Interviewer: The nanobody covers a patch of a universal stress protein from a Planctomycetaceae bacterium, where helices lie beside an exposed strand.

The target sequence is MINMRRILLPTDFSHFSQPAVLFACGLVDKFHAELHVLHVEEDLRDLLPDFGMGIDLQPFREAWTQSHDKREVEILARLSDVLDHEWKQGKQTTIAAKNGKPDLEITQYANEHEIDLIVMGTHGRTGLSHAMIGSVAEKIIRMAPCPVMTIRAGEHQFEMP

The starting nanobody is EVQLVESGGGLVQPGGSLRLSCAASGSISSIKYQAWYRQAPGKGRELVAGIYSSGSIEYADSVKGRFTISRDNAKNTLYLQMNSLRPEDTAVYYCAFILGEPIHGNLYLYWGQGTLVTVSS

Computed backbone of the complex, before any changes:
């Protein structure tokens, strides 16, 4: 039997993740669990490899680094708005962010915080059909240290308690 | 583990002043950002002022020249000096800290419970 003390809700802010938010909040209410909301931001410096083509990328890397702190603040503030402010009163919620690869950082976070269940959407920002699982979700399902509940956006209506 | 407690709110006349304090307790690790937000009735929460770990400061346009954010990192305390208060400054004021976790590099956002500021005759 799963002991539902801590639930992890990774999110990419897309409307495709909204059903997962609602489901996670329902489970928190049912089991009186802690809710951790996490966003993993890929670092643009990792997406712009050093090509060694005589182009100096140092000014871009410096500009990215200087704006990074502001992006972190904005991400965390936006992340706290994922949960309804009235609902979260009296709840144990943790708002966290990290830079890195989503599949790796989400599974590491789950391990570190002894998460009992990951609740997530099946699609990211790409908006793939509801019949397909996104590449990040697929990797998390394989790698997670705990059960993973994937919530499909689509024609189903969610009715939560 | 980390708790933020605001104080210093109250009722004040237009043109008056208040000083808000936010005391942080618990395991205060690497402070990355400290800020004041406010939420007026029926409105969303908005940034008022923030300080980055670098010491860089930002203000909402509506409070520039009237409000001053400051901190005492030895006491893990954040302050907001509010001068020339206006009725539109009426809101619940929340402090927020972003802390860095050193081993895994996670960033955590903590909110206080808020303190009410009412500006009215």
């Amino acid at each position: 039997m799963i002991n539902m003390r801590r639930i992890l809700l990774p999110t990419d802010f897309s409307h495709f993740s909204q059903p997962a938010v609602l489901f996670a909040c329902g489970l928190v209410d049912k089991f009186h669990a802690e809710l951790h909301v996490l966003h993993v931001e890929e670092d643009l410096r990792d997406l712009l490899p050093d090509f060694g083509m005589g182009i100096d990328l140092q000014p871009f890397r410096e500009a990215w680094t200087q704006s990074h702190d502001k992006r972190e603040v904005e991400i965390l503030a936006r992340l706290s708005d994922v949960l309804d402010h009235e609902w979260k009163q009296g709840k144990q919620t943790t708002i966290a962010a990290k830079n890195g690869k989503p599949d790796l950082e989400i599974t590491q976070y789950a391990n570190e915080h002894e998460i009992d269940l990951i609740v997530m959407g099946t699609h990211g920002r790409t908006g793939l059909s509801h019949a397909m699982i996104g590449s990040v979700a697929e990797k998390i399902i394989r790698m997670a240290p705990c059960p993973v509940m994937t919530i499909r956006a689509g024609e189903h209506q969610f009715e939560m308690p | 583990e980390v708790q933020l407690v605001e104080s210093g709110g109250g009722l004040v006349q237009p043109g008056g002043s208040l000083r808000l304090s936010c005391a942080a307790s618990g395991s205060i690790s690497s402070i990355k950002y400290q800020a004041w937000y406010r939420q007026a009735p029926g409105k969303g929460r908005e940034l008022v002022a923030g300080i980055y770990s670098s010491g860089s400061i930002e203000y909402a346009d509506s409070v520039k020249g009237r409000f001053t954010i400051s901190r005492d990192n030895a006491k893990n305390t954040l302050y907001l000096q509010m001068n020339s208060l206006r009725p539109e400054d009426t809101a619940v004021y929340y402090c927020a800290f972003i802390l860095g976790e050193p081993i895994h590099g996670n960033l955590y956002l903590y909110w206080g419970q808020g303190t009410l500021v009412t500006v009215s005759s």

How do they meet?

Designer: CDR3 pairs with the target's strand at Ile95 and Ala97, while CDR1 and CDR2 lie against the helix bearing Val73. Numbering is sequential along each chain, with no antibody scheme. Every structure and binding outcome here is predicted, not measured.

Interviewer: Each design is compared with the incumbent, the best so far. What do the binder replacements p.Gly105Gln and p.Asn106Ser do?

Designer: The predicted effect is neutral, so the incumbent stays. In CDR3, Gln105 only grazes the target, as glycine does. The shorter Ser106 gives up asparagine's packing on target Tyr109 and hydrogen bond to Glu112, suggesting that these contribute little.

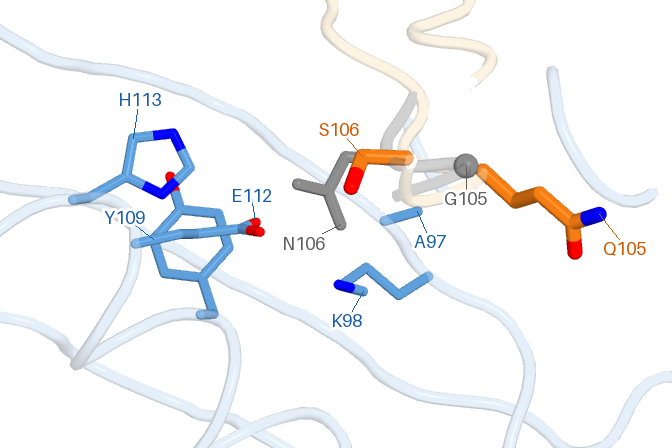
Replacements p.Asn106Ser and p.Gly105Gln near target Lys98, Tyr109 and Glu112, with old side chains gray, new ones orange and target residues blue. Each close-up shows one of several predicted models, with close polar atoms joined by dashes; the text follows the consensus of the predictions, so the two can differ.

Interviewer: What about p.Glu101Arg, p.Asn106Tyr and p.Leu109Asp in CDR3?

Designer: That is a predicted loss, with no reliable pose. Binder Glu101 has no steady contact to lose, but Leu109 rests on target Leu76 and Ile95. A charge in that greasy spot is a plausible cause, though no replacement is isolated.

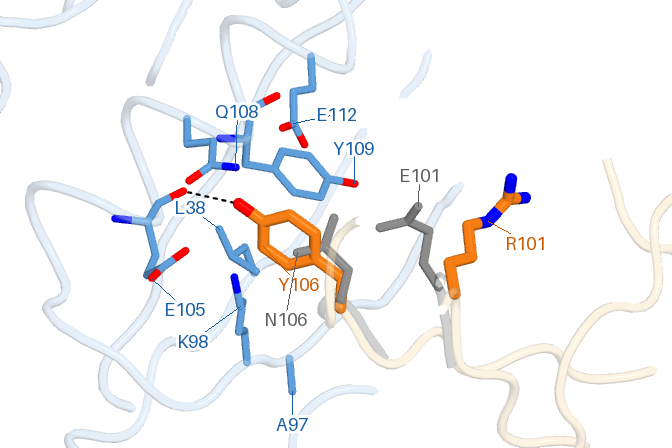
Replacements p.Asn106Tyr and p.Glu101Arg, with target Leu38, Lys98, Tyr109 and Glu112.

Interviewer: And p.Tyr52Glu with p.Tyr108His?

Designer: It scores far below the incumbent and has no dependable placement. In CDR2, Tyr52 covers target Asp69, Lys70 and Val73. In CDR3, Tyr108 lies on target Thr94 and Ala96 and hydrogen-bonds to His113. Both new side chains are smaller, so either could leave surface uncovered.

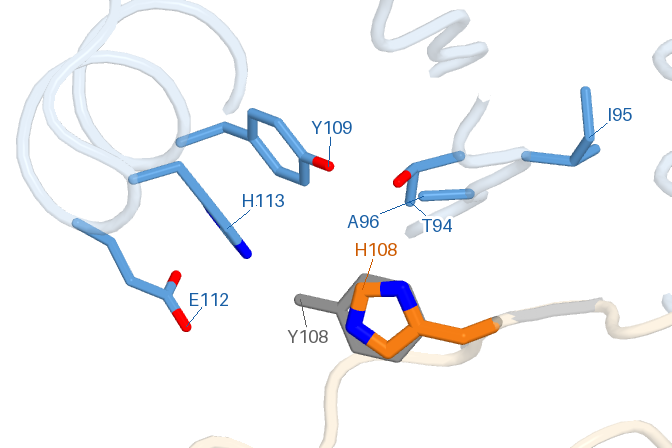
Replacement p.Tyr108His laid onto the earlier pose, near target Thr94, Ala96 and His113.

Interviewer: Suppose p.Tyr52Glu comes with p.His104Lys instead.

Designer: Again the predicted loss is large, and the pose uncertain. Lysine might seem a good substitute for CDR3's His104, which hydrogen-bonds to target Glu112. Glu52, shared with the previous design, would put negative charge near target Asp69, which may be the trouble.

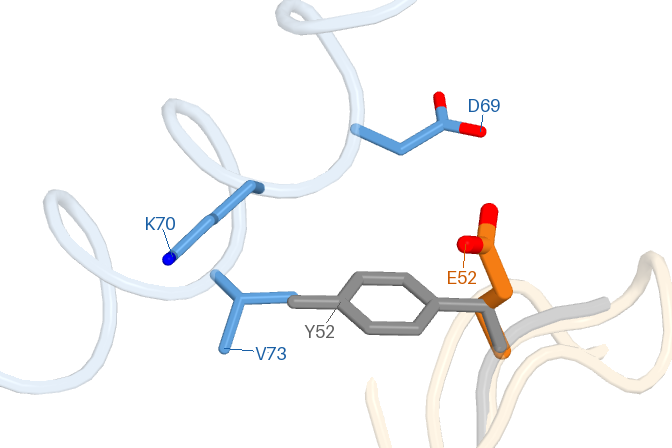
Replacement p.Tyr52Glu laid onto the earlier pose, beside target Asp69, Lys70 and Val73.

Interviewer: How do p.Tyr108Ser and p.Leu109Phe fare?

Designer: The predicted effect is strongly negative, and no convincing complex forms. Serine cannot span the target's Thr94 and Ala96 as tyrosine does, while phenylalanine may crowd target Leu76 and Ile95. Either could upset the strand pairing.

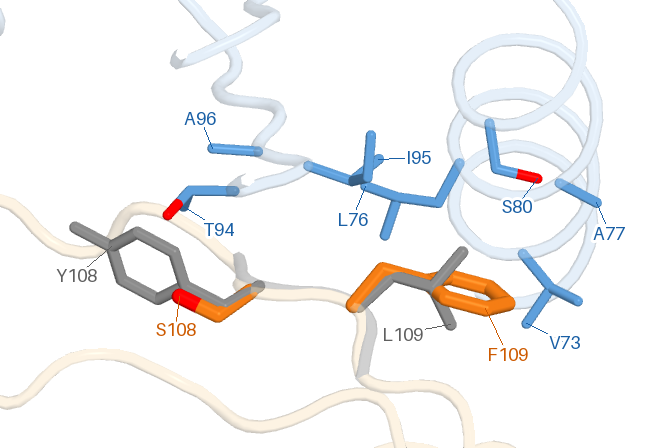
Replacements p.Leu109Phe and p.Tyr108Ser laid onto the earlier pose, with target Leu76, Thr94, Ile95 and Ala96.

Interviewer: What happens with p.Glu58Asp, p.Asn106Tyr and p.Leu107Asp?

Designer: A large predicted gain makes this the incumbent, with all three carried forward. Binder Tyr106 reaches beyond asparagine's footprint, packing against target Leu38, Lys98 and Tyr109 and hydrogen-bonding to the backbone of Glu105 and Tyr109. Binder Asp107 keeps the backbone pairing with target Ala97, but loses Leu76 and sits near the like-charged Glu72. In CDR2, Asp58 just brushes target Lys70, as before. Tyrosine looks the likeliest contributor, although it also appears in an earlier loss and is never changed alone.

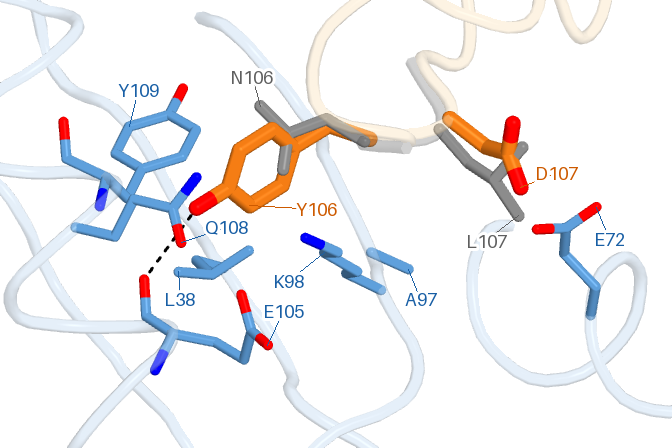
Replacements p.Asn106Tyr and p.Leu107Asp, with target Leu38, Glu72, Ala97, Lys98 and Tyr109.

Interviewer: From there, what of p.Lys32Arg and p.Tyr108Ser?

Designer: The design scores far below the incumbent, without a settled pose. CDR1's Lys32 hardly reaches target Glu72, and arginine keeps its charge. Suspicion falls more on serine, which again removes the ring over target Thr94 and Ala96.

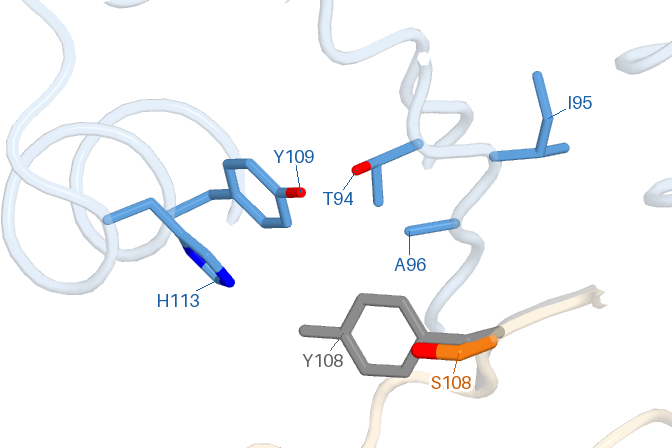
Replacement p.Tyr108Ser laid onto the earlier pose, near target Thr94, Ala96 and His113.

Interviewer: And p.Tyr33Trp with p.Ile98Pro?

Designer: They bring a large predicted loss, and the docking is unresolved. CDR1's Tyr33 and CDR3's Ile98 both touch target Val73, with Ile98 also meeting Leu76. Tryptophan may be too bulky, and proline, which lacks a backbone NH, may distort the base of CDR3.

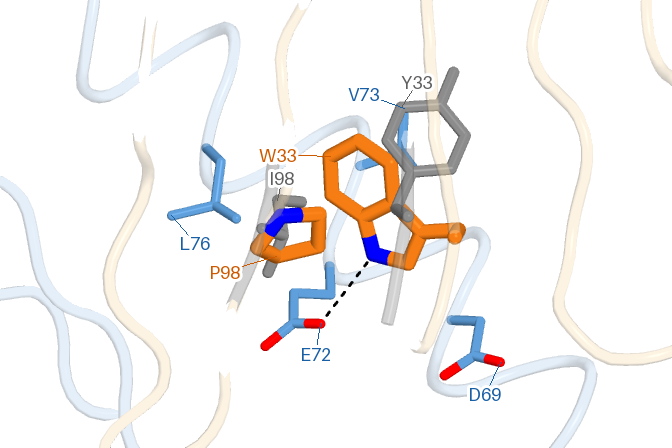
Replacements p.Tyr33Trp and p.Ile98Pro, facing target Val73 and Leu76.

Interviewer: Take p.His104Trp, p.Tyr108Val and p.Leu109Gly.

Designer: Their predicted effect is heavily negative, leaving no trustworthy pose. Valine cannot make tyrosine's hydrogen bond to target His113, and glycine has no side chain to offer target Leu76 and Ile95. Those changes obscure whatever tryptophan does near target Glu112.

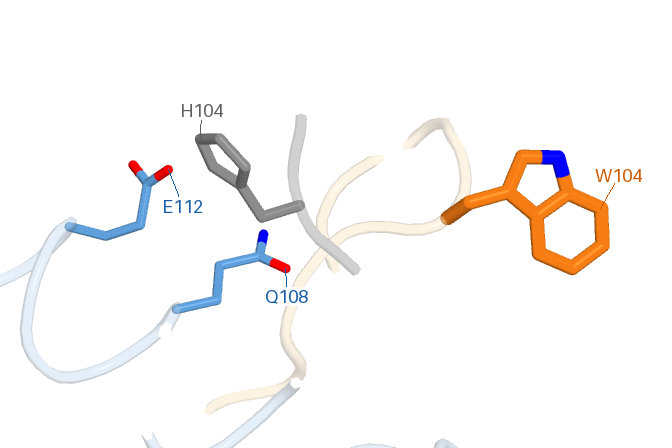
Replacement p.His104Trp laid onto the earlier pose, beside target Gln108 and Glu112.

Interviewer: What about p.His104Ile and p.Leu109Ile?

Designer: This scores above the incumbent, and both are kept. Binder Ile104 loses histidine's hydrogen bond to target Glu112, but still packs there and retains its backbone bond to Lys98. Binder Ile109 preserves leucine's contacts with target Leu76 and Ile95. The contacts don't explain the gain, though isoleucine's preference for extended backbone might favor strand pairing.

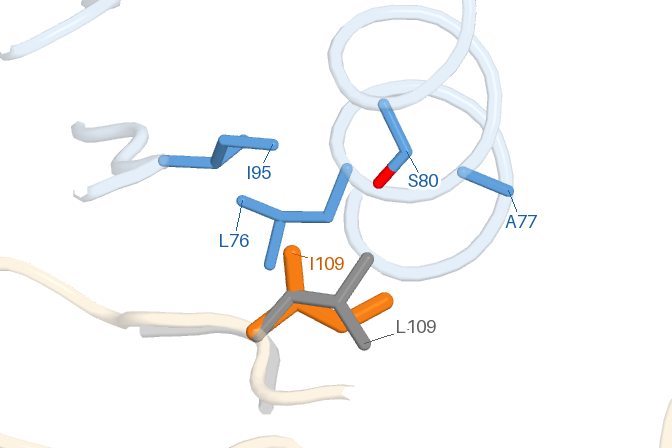
Replacement p.Leu109Ile, with target Leu76, Ala77, Ser80 and Ile95.

Interviewer: Then p.Pro102Tyr, p.Tyr106Asp and p.Ile109Met?

Designer: The predicted loss is large, and the nanobody adopts a different pose. Binder Asp106 leaves tyrosine's site and only skims target Gln89, while Met109 has no lasting contact. Binder Tyr102 grazes the target's strand around Thr94, where proline made no steady contact, which seems poor compensation.

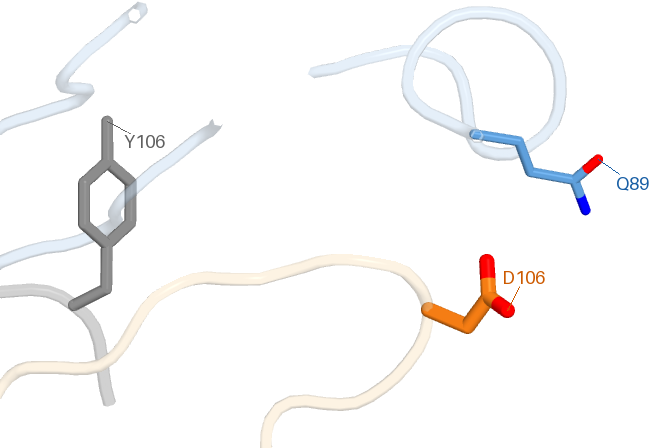
Replacement p.Tyr106Asp near target Gln89, with the old binder laid onto the new pose.

Interviewer: And p.Tyr106Asp alongside p.Tyr108Phe?

Designer: It scores far below the incumbent, with no clear binding mode. Aspartate removes the ring against target Leu38, Lys98 and Tyr109 and brings charge near Glu105. Phenylalanine keeps its ring but lacks the hydroxyl for target His113. Their shares can't be separated.

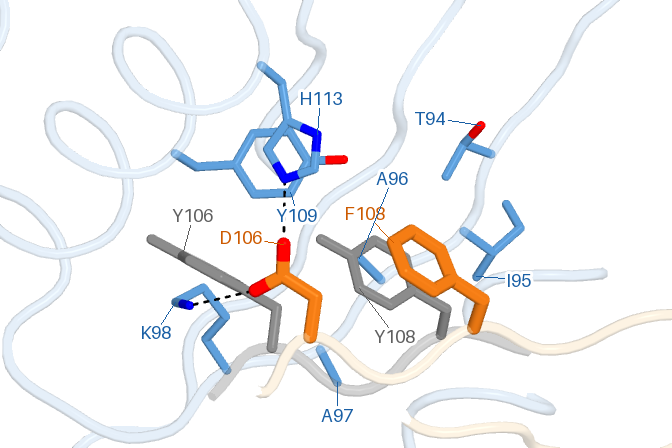
Replacements p.Tyr106Asp and p.Tyr108Phe, with target Ala96, Lys98, Tyr109 and His113.

Interviewer: What comes of p.Lys32Phe, p.Tyr33Arg and p.Tyr52Leu?

Designer: A sharply negative predicted effect, and no firm pose. The binder loses a positive charge near target Glu72, gains one beside the nonpolar Val73, and gives up the ring against Asp69. Any of these could unsettle its hold on the helix.

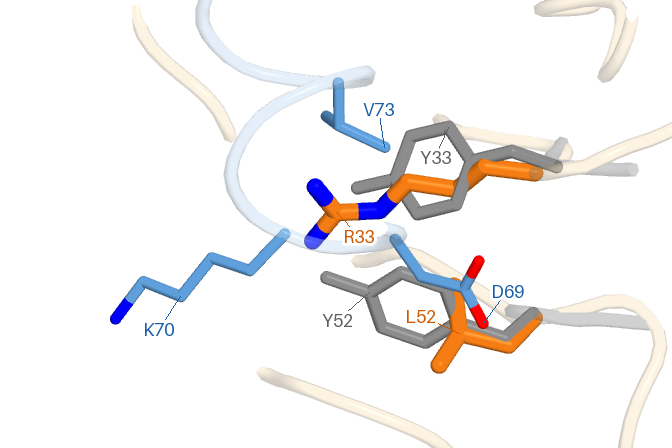
Replacements p.Tyr52Leu and p.Tyr33Arg laid onto the earlier pose, with target Asp69, Lys70 and Val73.

Interviewer: How about p.Gly105Arg and p.Ile109Leu?

Designer: That is a large predicted loss, with the placement in doubt. Leucine fits against target Leu76 and Ile95 in earlier incumbents, so arginine is the stronger suspect. Glutamine is tolerated at binder position 105 in the first design, so the problem may be positive charge near target Lys98 more than the loss of glycine.

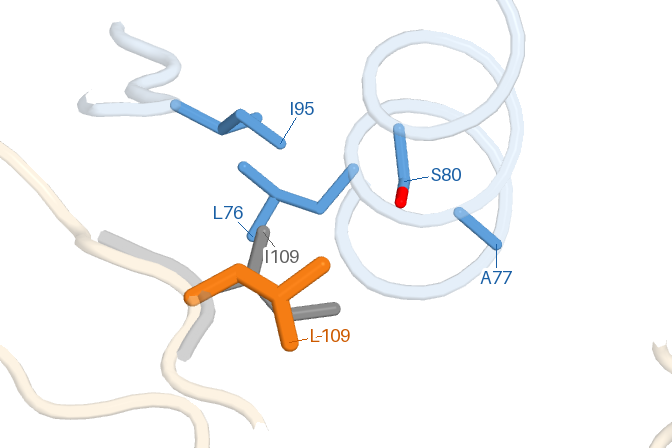
Replacement p.Ile109Leu, with target Leu76, Ala77, Ser80 and Ile95.

Interviewer: And p.Tyr33Asn with p.Ala35Gln, in CDR1?

Designer: The predicted effect is positive, and both join the incumbent. The smaller Asn33 still packs on target Val73, and Gln35 now reaches it where alanine did not. Elsewhere, binder Ser53 gains hydrogen bonding to target Asp69, and framework Trp111 meets Ala77. The pair may let the helix seat more closely.

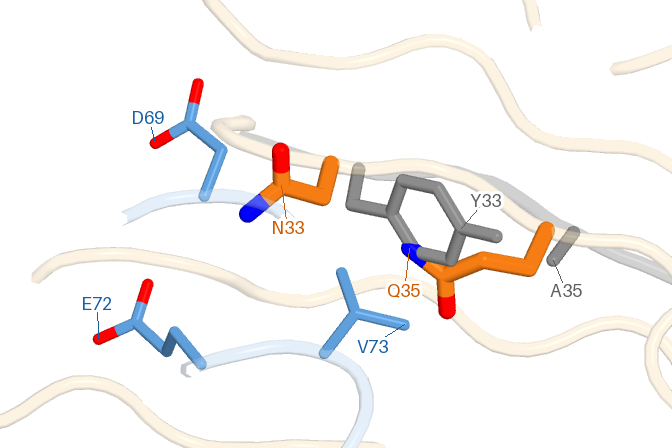
Replacements p.Tyr33Asn and p.Ala35Gln, with target Asp69, Glu72 and Val73.

Interviewer: What do p.Ser54Phe, p.Ile98Leu and p.Tyr106Asp do?

Designer: They score far below the incumbent and yield no credible pose. CDR2's Ser54 lies at the fringe, by target Asp69, and leucine reshapes the contact with target Val73 and Leu76. Aspartate again removes the binder's Tyr106 ring, a change that accompanies a large loss each time.

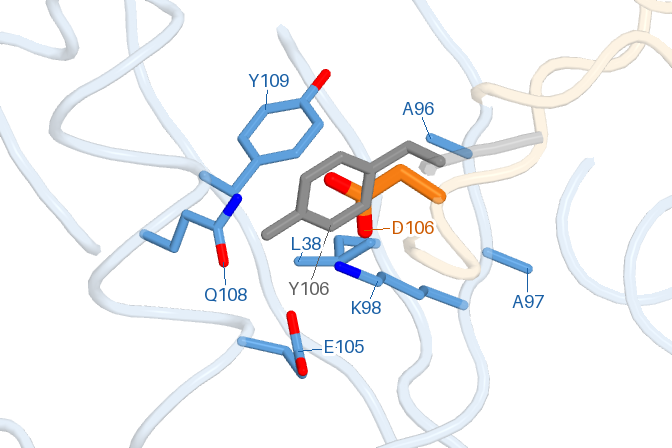
Replacement p.Tyr106Asp laid onto the earlier pose, near target Leu38, Lys98, Glu105 and Tyr109.

Interviewer: And p.Asn33Lys with p.Tyr106Gln?

Designer: The predicted loss is large, with no well-defined complex. Lysine puts a charge by target Val73. Glutamine is neutral but lacks a broad face for target Leu38, Lys98 and Tyr109, hinting that the ring itself matters, though lysine could also be responsible.

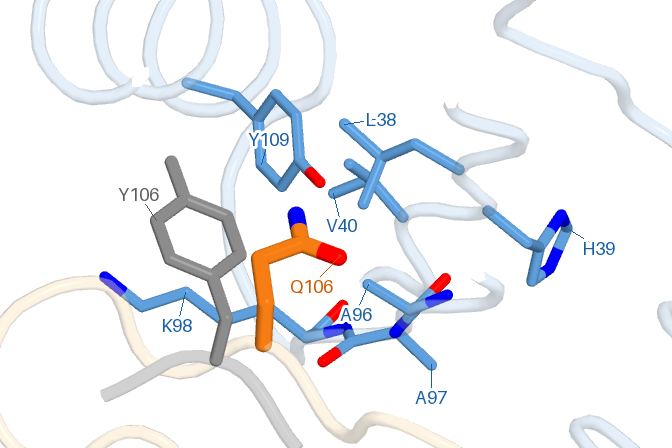
Replacement p.Tyr106Gln laid onto the earlier pose, near target Leu38, Lys98 and Tyr109.

Interviewer: Which design comes out best overall?

Designer: The one combining p.Tyr33Asn, p.Ala35Gln, p.Glu58Asp, p.His104Ile, p.Asn106Tyr, p.Leu107Asp and p.Leu109Ile. It scores far above the start, with a confidently predicted interface.

Its sequence is EVQLVESGGGLVQPGGSLRLSCAASGSISSIKNQQWYRQAPGKGRELVAGIYSSGSIDYADSVKGRFTISRDNAKNTLYLQMNSLRPEDTAVYYCAFILGEPIIGYDYIYWGQGTLVTVSS

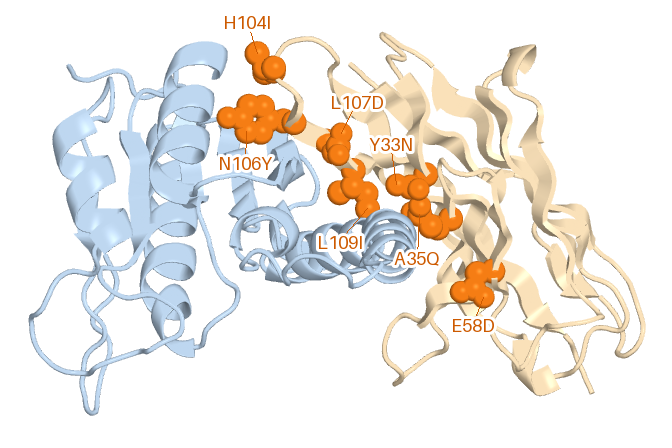
The final complex, with the target pale blue, the binder pale orange and side chains that differ from the start as orange spheres.

Interviewer: So what does this target want from a binder?

Designer: The predictions favor a CDR3 whose backbone pairs with target Ile95 and Ala97 and bonds to Lys98. Along it, they favor tyrosine at binder position 106 against target Leu38, Lys98 and Tyr109, tyrosine at 108 reaching target His113, and a branched aliphatic residue at 109 against target Leu76 and Ile95. Binder positions 104 and 107 keep their backbone bonds with quite different side chains.

On the helix, the favored binder has neutral Asn33 and Gln35 around target Val73, supported by Ile98 and Tyr52, with Ser53 bonding to target Asp69. In the final model, binder Lys32 and Arg45 form salt bridges with target Glu72 and Asp81, and binder Tyr37 and Trp111 cover target Ala77.

The predictions disfavor removing the binder's tyrosines at 52, 106 or 108, placing charge at 33, 105 or 109, and putting proline at 98. Since replacements always come in groups, each of these preferences remains an inference.